The starting design was a 123-residue nanobody set against a helical patch on the protein component of ribonuclease P from Flavobacteriaceae. All structures and binding effects here were computed rather than measured, and they may be mistaken.

Target: MNQKFGKKDRLKSKKIIDRLFIEGKSVKSYPLKLVYVPEDNSDETGLNTAVSVPKKLVKTAVQRNRIKRLMREVFRKNKYLVINQLTSSYAFMFIYISRDEISYEQLEKSMIKVLEKFNDQHKAAEKVQ

Starting nanobody: EVQLLESGGGEVQPGGSLRLSCAASGFTISDYTMSWYRQAPGKQREWVSVIYMGGDTSYAESVKGRFTISRDNAKNTLYLQMSSLRAEDTAVYYCVRTDSYWDDGDPIADEYWGQGTLVTVKP

In silico complex, binder last:
Amino acid sequence: MNQKFGKKDRLKSKKIIDRLFIEGKSVKSYPLKLVYVPEDNSDETGLNTAVSVPKKLVKTAVQRNRIKRLMREVFRKNKYLVINQLTSSYAFMFIYISRDEISYEQLEKSMIKVLEKFNDQHKAAEKVQ
Amino acid sequence: EVQLLESGGGEVQPGGSLRLSCAASGFTISDYTMSWYRQAPGKQREWVSVIYMGGDTSYAESVKGRFTISRDNAKNTLYLQMSSLRAEDTAVYYCVRTDSYWDDGDPIADEYWGQGTLVTVKP
Repeated sequence: MNQKFGKKDRLKSKKIIDRLFIEGKSVKSYPLKLVYVPEDNSDETGLNTAVSVPKKLVKTAVQRNRIKRLMREVFRKNKYLVINQLTSSYAFMFIYISRDEISYEQLEKSMIKVLEKFNDQHKAAEKVQ
Repeated sequence: EVQLLESGGGEVQPGGSLRLSCAASGFTISDYTMSWYRQAPGKQREWVSVIYMGGDTSYAESVKGRFTISRDNAKNTLYLQMSSLRAEDTAVYYCVRTDSYWDDGDPIADEYWGQGTLVTVKP
């Protein structure tokens, strides 16, 4: 097993989580929150994405896993809304912020809205920079 | 046990400079993400600056160009060099160690906070 490769990957993963918690900017469209950071010093292409359904809001593993699957699917279907407009790479963390179950249709509306808010927010920040 | 001891706070005139120190014990400072946060009277805590394990730094927009975060690994000490100080910089400044990870799909941040050091910028 390549110990050098494993240590480098572990370091990158920990740094990105720290960055999301410390520097992360966010946008919301209930019941979704998107936290994001630009990727730094990376030659990687694409958009790194994670989903989270907090145990304190959704109590059973079955319900959490269903909501995670829905979040991944609605993002996969709609990620074209952000990929075509990106000027740099980003790490995304989608967080479910409701105690309630949700339909695919309702979650998709929220996903589209949150991605539109991301487009507006990150472009405004880049112009000021 | 993890301990973070801030020092270097005090009163300063506008435009002045201060250097804050945070002596760390119970862990090696370069193995963790280290940050400065501040809390002005009656306000919520806000992030000021961070130095990541690999040495990369970042700053809140309100302090860019005026504050510099650094560390001395031999002394196990974190620093915040503050210059061009303004009245709005008056706050208690905290040294913070952050250790983030995923726990069964949930992002967790374990944070260790120092007791803080008061910086007062006089009118």

Residues are numbered sequentially along each chain, not by an antibody scheme. The nanobody's T33 in CDR1, framework W47, V50 in CDR2 and T98 in CDR3 gathered around target I22. Its T33 and S100 hydrogen-bonded to target D18, its Y52 and S58 did the same with target E23, and its D56 formed a salt bridge with target K15. Further along CDR3, W102 lay against target I17, while P107 and A109 met target F21.

The first candidate combined Y52P in CDR2 with S100D in CDR3. Besides making its hydrogen bond, the tyrosine had rested on target D18 and R19, and the serine had bonded to D18. The computed verdict, relative to the start, was strongly detrimental. No reliable pose emerged. Proline may have distorted CDR2, and aspartate may have repelled D18, but the effects could not be separated.

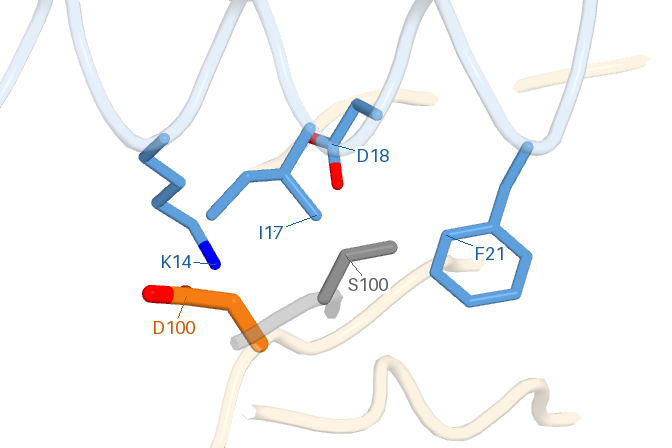
S100D laid onto the earlier pose near target K14, I17, D18 and F21, with the old side chain gray, the new one orange and target residues blue. Here and below, any dashes link polar atoms that lie close in one sampled model; the text follows the consensus of the predictions, so the two can differ.

Y101L changed a CDR3 tyrosine that had no lasting contact with the target. This variant was predicted to be a far worse binder than the running best, still the starting design, and it could not be placed with confidence. The contacts did not explain the loss, though the ring might have supported the loop's shape.

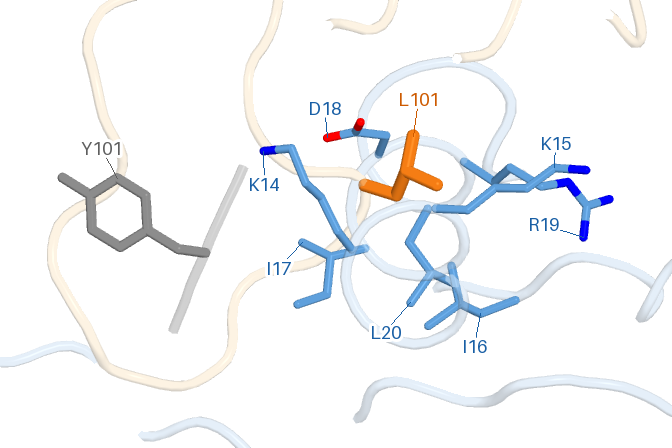
Y101L laid onto the earlier pose beside target residues K14 through L20.

I108D put an acid in place of a CDR3 isoleucine that only grazed target F21. The swap was expected to weaken binding and was dropped. The new pose was uncertain, but a charge may have been unwelcome where a nonpolar side chain had helped organize the loop.

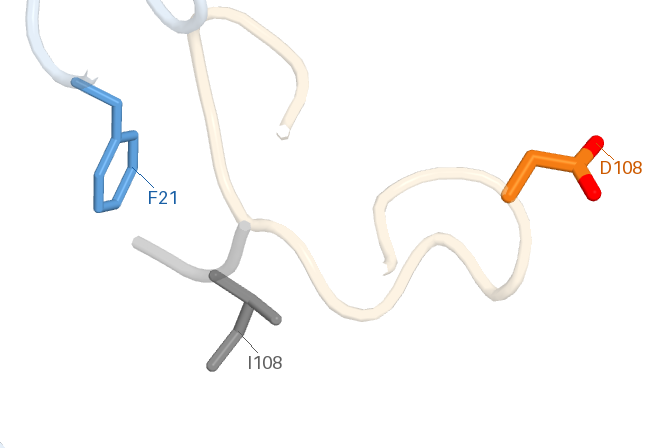
I108D superimposed on the earlier pose, with target F21.

Next came S100T and I108V, conservative swaps of the serine bonded to target D18 and the isoleucine at the edge of target F21. With both made, binding was modelled as better, and this candidate became the running best. T100 kept the bond to D18, added hydrogen bonds to target K14, one involving backbone, and nestled against target I17, D18 and F21. V108 still hardly reached F21. Threonine offers a methyl group for packing while keeping a hydroxyl, which made it the likelier contributor, although it was not tried alone.

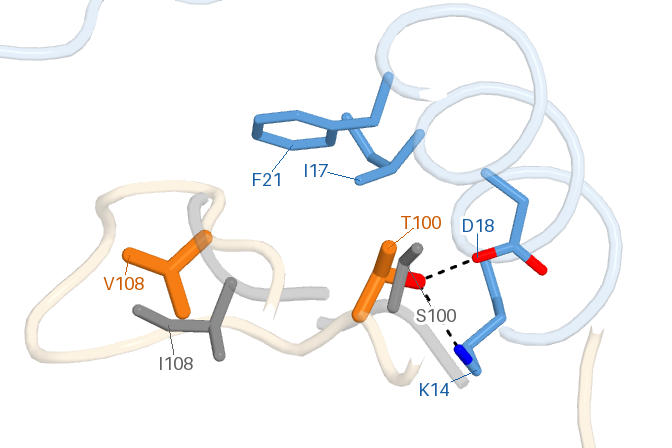
S100T and I108V with target K14, I17, D18 and F21.

Y52D and V108K replaced the ring that spanned target D18, R19 and E23, along with the valine beside target F21. The predicted consequence for complex formation was a loss. D52 formed salt bridges with target K15 and R19, and the nanobody's T33, V50 and D56 picked up contacts, while K108 stayed marginal. Exposed salt bridges may not have repaid the lost aromatic packing and E23 bond, or the lysine may have unsettled CDR3.

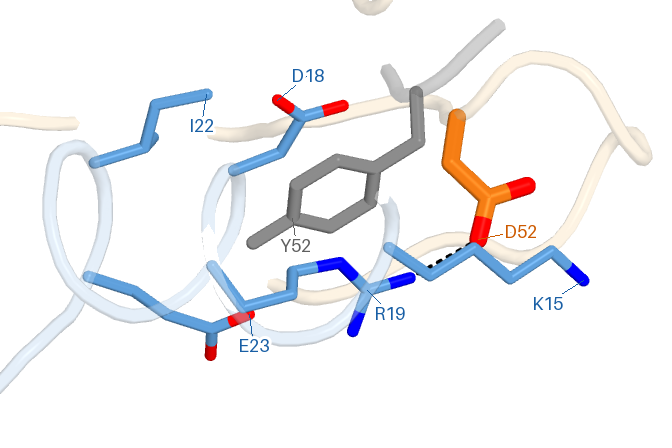
Y52D with target K15, D18, R19, I22 and E23.

G54D gave a side chain to a CDR2 position that had made no consistent target contact. The prediction judged it beneficial, and it joined the running best. D54 leaned on target K15 and formed a salt bridge with it, and the nanobody's Y52 now touched that lysine too. The acid probably helped by complementing a positive charge without sacrificing an existing side chain.

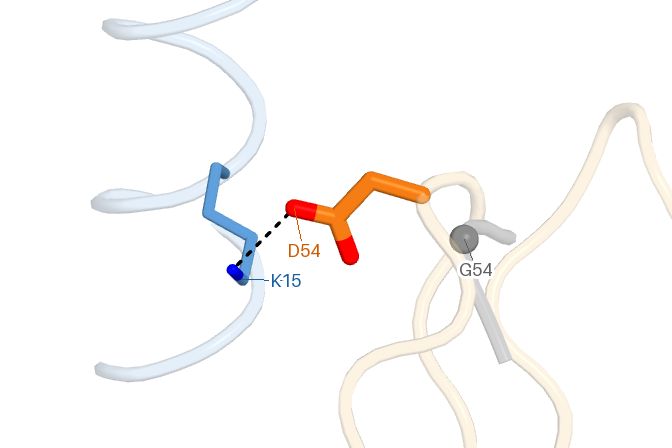
G54D with target K15.

P107T altered the CDR3 proline that sat against target F21 and M93. In the model, this variant bound far worse than the running best. It had no dependable pose from which to read contacts. One plausible cause was the arrival of a polar hydroxyl on a greasy patch.

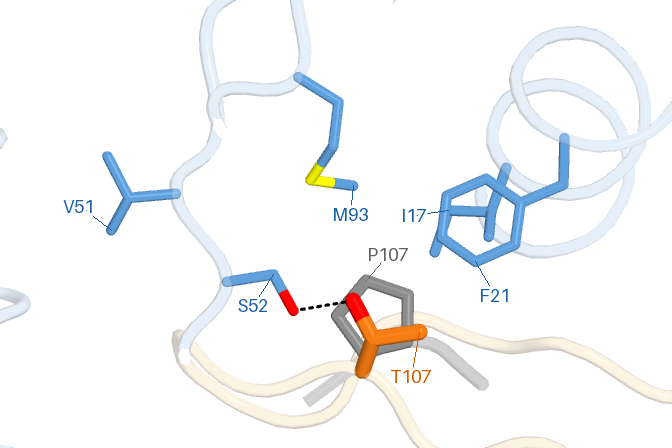
P107T with target I17, F21, V51, S52 and M93.

P107F and A109W enlarged both that proline and the CDR3 alanine resting on target F21. Together they were expected to leave binding about as it was, and neither was kept. F107 contacted target I17 and F21 but no longer M93, while W109 remained on F21. The patch seemed to accept large hydrophobic groups without rewarding the added bulk, though opposing effects could have cancelled.

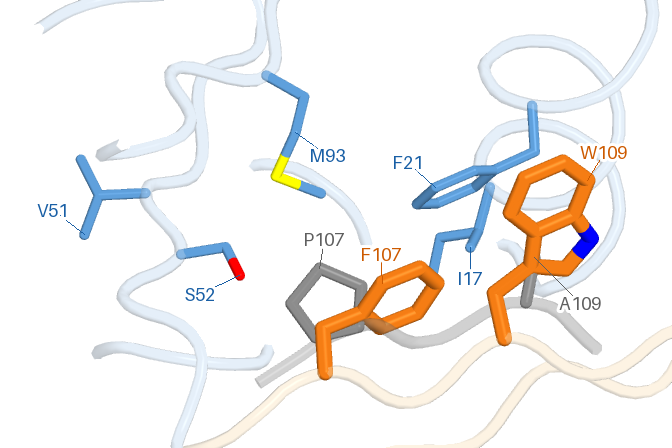
P107F and A109W with target I17, F21, V51, S52 and M93.

D103E lengthened the CDR3 acid paired with target K55, and P107V, made alongside it, replaced the proline on target F21 and M93. With these swaps, predicted binding was comparable, so the running best stood. E103 preserved the salt bridge, and V107 met target I17 and M93. The nanobody's D106 gained a hydrogen bond to target S52 but lost a salt bridge to target K68, and its T100 lost a hydrogen bond to target K14. It looked like an even trade.

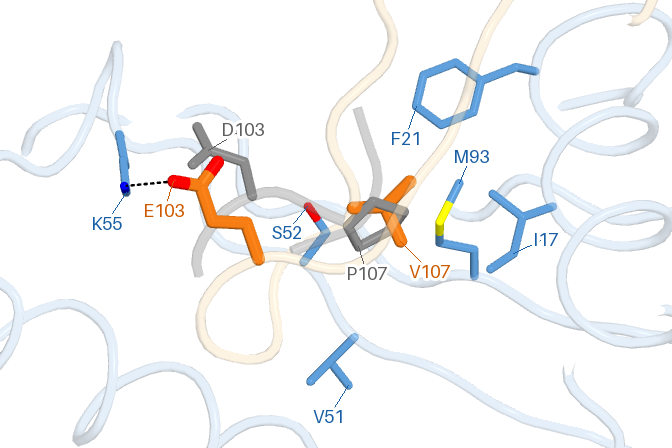
P107V and D103E with target I17, F21, S52, K55 and M93.

S35F and D54H changed a CDR1 serine that just brushed target I22 and the aspartate paired with target K15. The computed result was a heavy loss of binding, with no trustworthy pose. Histidine would have given up the charge pairing, and phenylalanine may have crowded the residues around I22. Either or both could have been responsible.

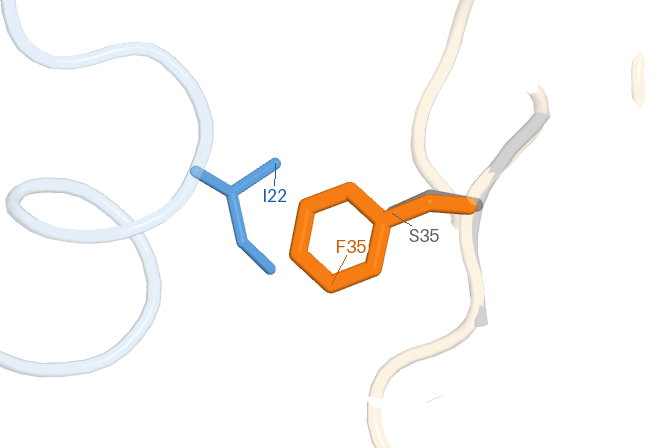
S35F laid onto the earlier pose, with target I22.

T100D and D103Q replaced the threonine engaging target K14, I17, D18 and F21 and the acid bridging to target K55. The modelled effect was severely detrimental. D100 retained only the packing on I17 and brought its negative charge close to D18, while Q103 scarcely reached K55. Both candidates carrying D100 had thus fared very badly, consistent with repulsion from D18, although each included a second swap.

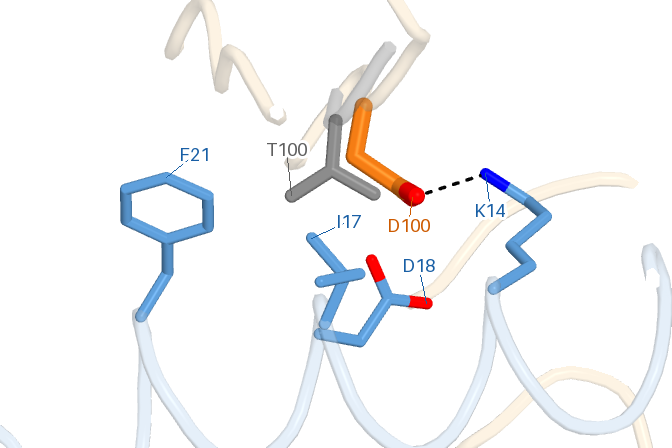
T100D with target K14, I17, D18 and F21.

D103G, made alone, removed the side chain that paired with target K55. The variant was predicted to be about as good a binder as the running best, which stayed unchanged. Glycine made no persistent contact, so this salt bridge apparently contributed little, as is common for charge pairs exposed to water. That also pointed toward T100D as the main trouble in the previous candidate.

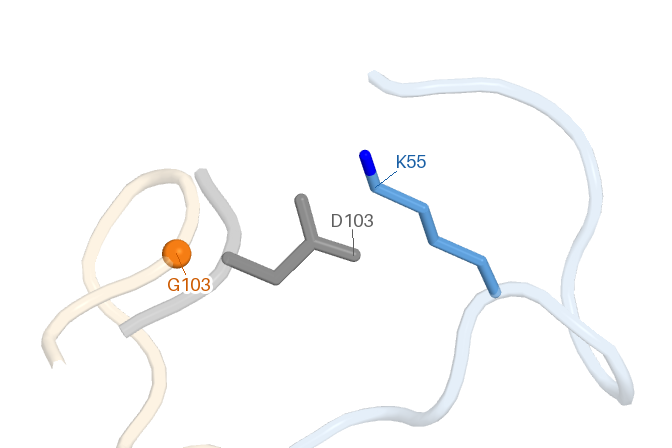
D103G with target K55.

V108F put an aromatic ring in place of the valine that skimmed target F21. It was expected to weaken binding and was set aside. F108 found no stable contact with the target, so direct interactions explained little. A compact, branched side chain may simply have suited the loop better.

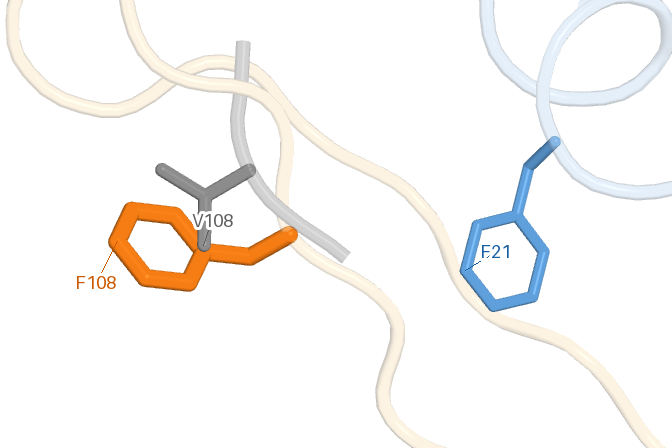
V108F with target F21.

Another candidate paired P107V, at the proline touching target F21 and M93, with V108I, which restored the starting residue near F21. Once both were made, binding was predicted to be better, and they entered the running best. V107 lay against M93 and made a backbone hydrogen bond to target S52, while I108 had no regular target contact. The nanobody's G105 bonded backbone to backbone with target V53, its T98 reached F21 and its W102 reached M93, although its D106 lost the bridge to target K68. CDR3 seemed to have settled more closely along the target's strand. Since P107V had brought no gain alongside D103E, its value may have depended on its neighbours, and the credit belonged to the pair.

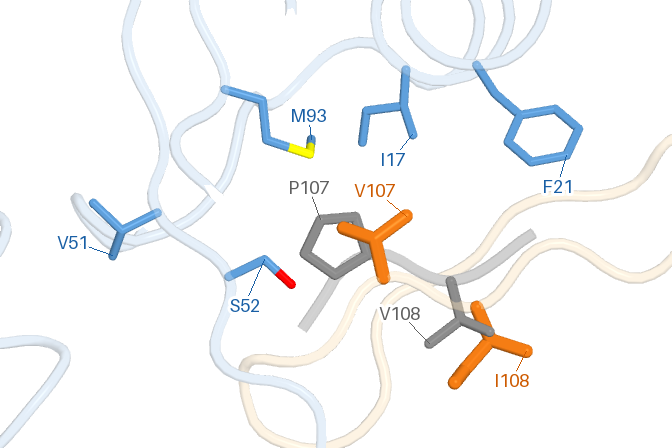
P107V and V108I with target I17, F21, V51, S52 and M93.

D54G and W102F removed the CDR2 acid on target K15 and shrank the CDR3 tryptophan that touched target R10, I17, A50 and M93. For complex formation, the prediction was a loss. G54 no longer held K15, and F102 kept only I17. The nanobody's D104 gained contact with target K55, but its T100 lost a hydrogen bond to target K14. Undoing G54D, which had helped on its own, probably accounted for some of the decline, and the smaller ring may have added to it.

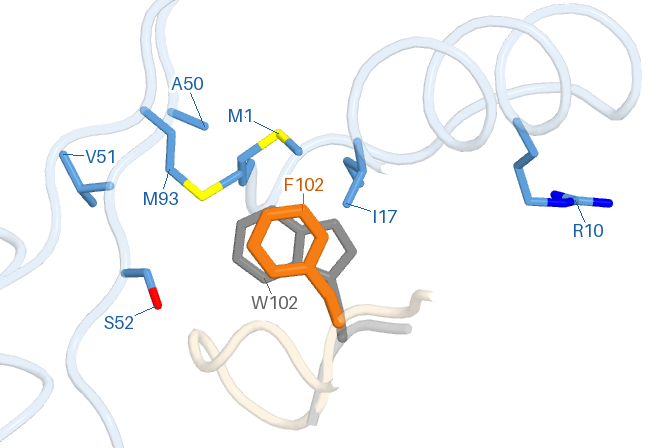
W102F with target R10, I17, A50, V51, S52 and M93.

The best design overall differed from the start by G54D, S100T and P107V. It ranked far above the start in predicted binding, and its interface was modelled with moderate confidence.

Final nanobody: EVQLLESGGGEVQPGGSLRLSCAASGFTISDYTMSWYRQAPGKQREWVSVIYMDGDTSYAESVKGRFTISRDNAKNTLYLQMSSLRAEDTAVYYCVRTDTYWDDGDVIADEYWGQGTLVTVKP

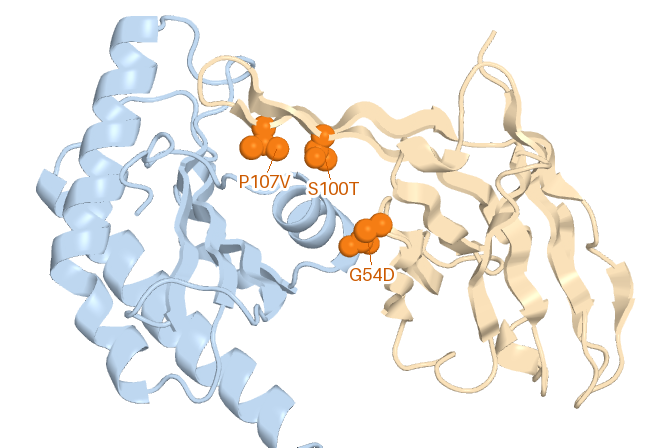
The whole final complex, with the target pale blue, the nanobody pale orange and the side chains that differ from the start shown as orange spheres.

Taken together, the predictions favored a binder that covered the target's helix from K14 to E23 and laid CDR3 along the neighbouring strand. On the nanobody, that meant an acid at 54 for target K15 and a threonine at 100 that could both pack and hydrogen-bond around target D18. Position 107 suited a nonpolar residue facing target M93, with valine beside I108 faring best. Y52 and W102 supplied broad aromatic contacts and appeared worth keeping, though they were changed only in pairs, and Y101 mattered despite lacking a steady contact. The nanobody's T33, W47, V50 and T98 enclosed target I22 but went untested, while its position 103 was forgiving.

The predictions argued against threonine at 107 and against aspartate or phenylalanine at 108. On the less direct evidence of paired swaps, they also disfavored an acid at 100 beside target D18, proline or aspartate at 52, and a bulky ring at 35.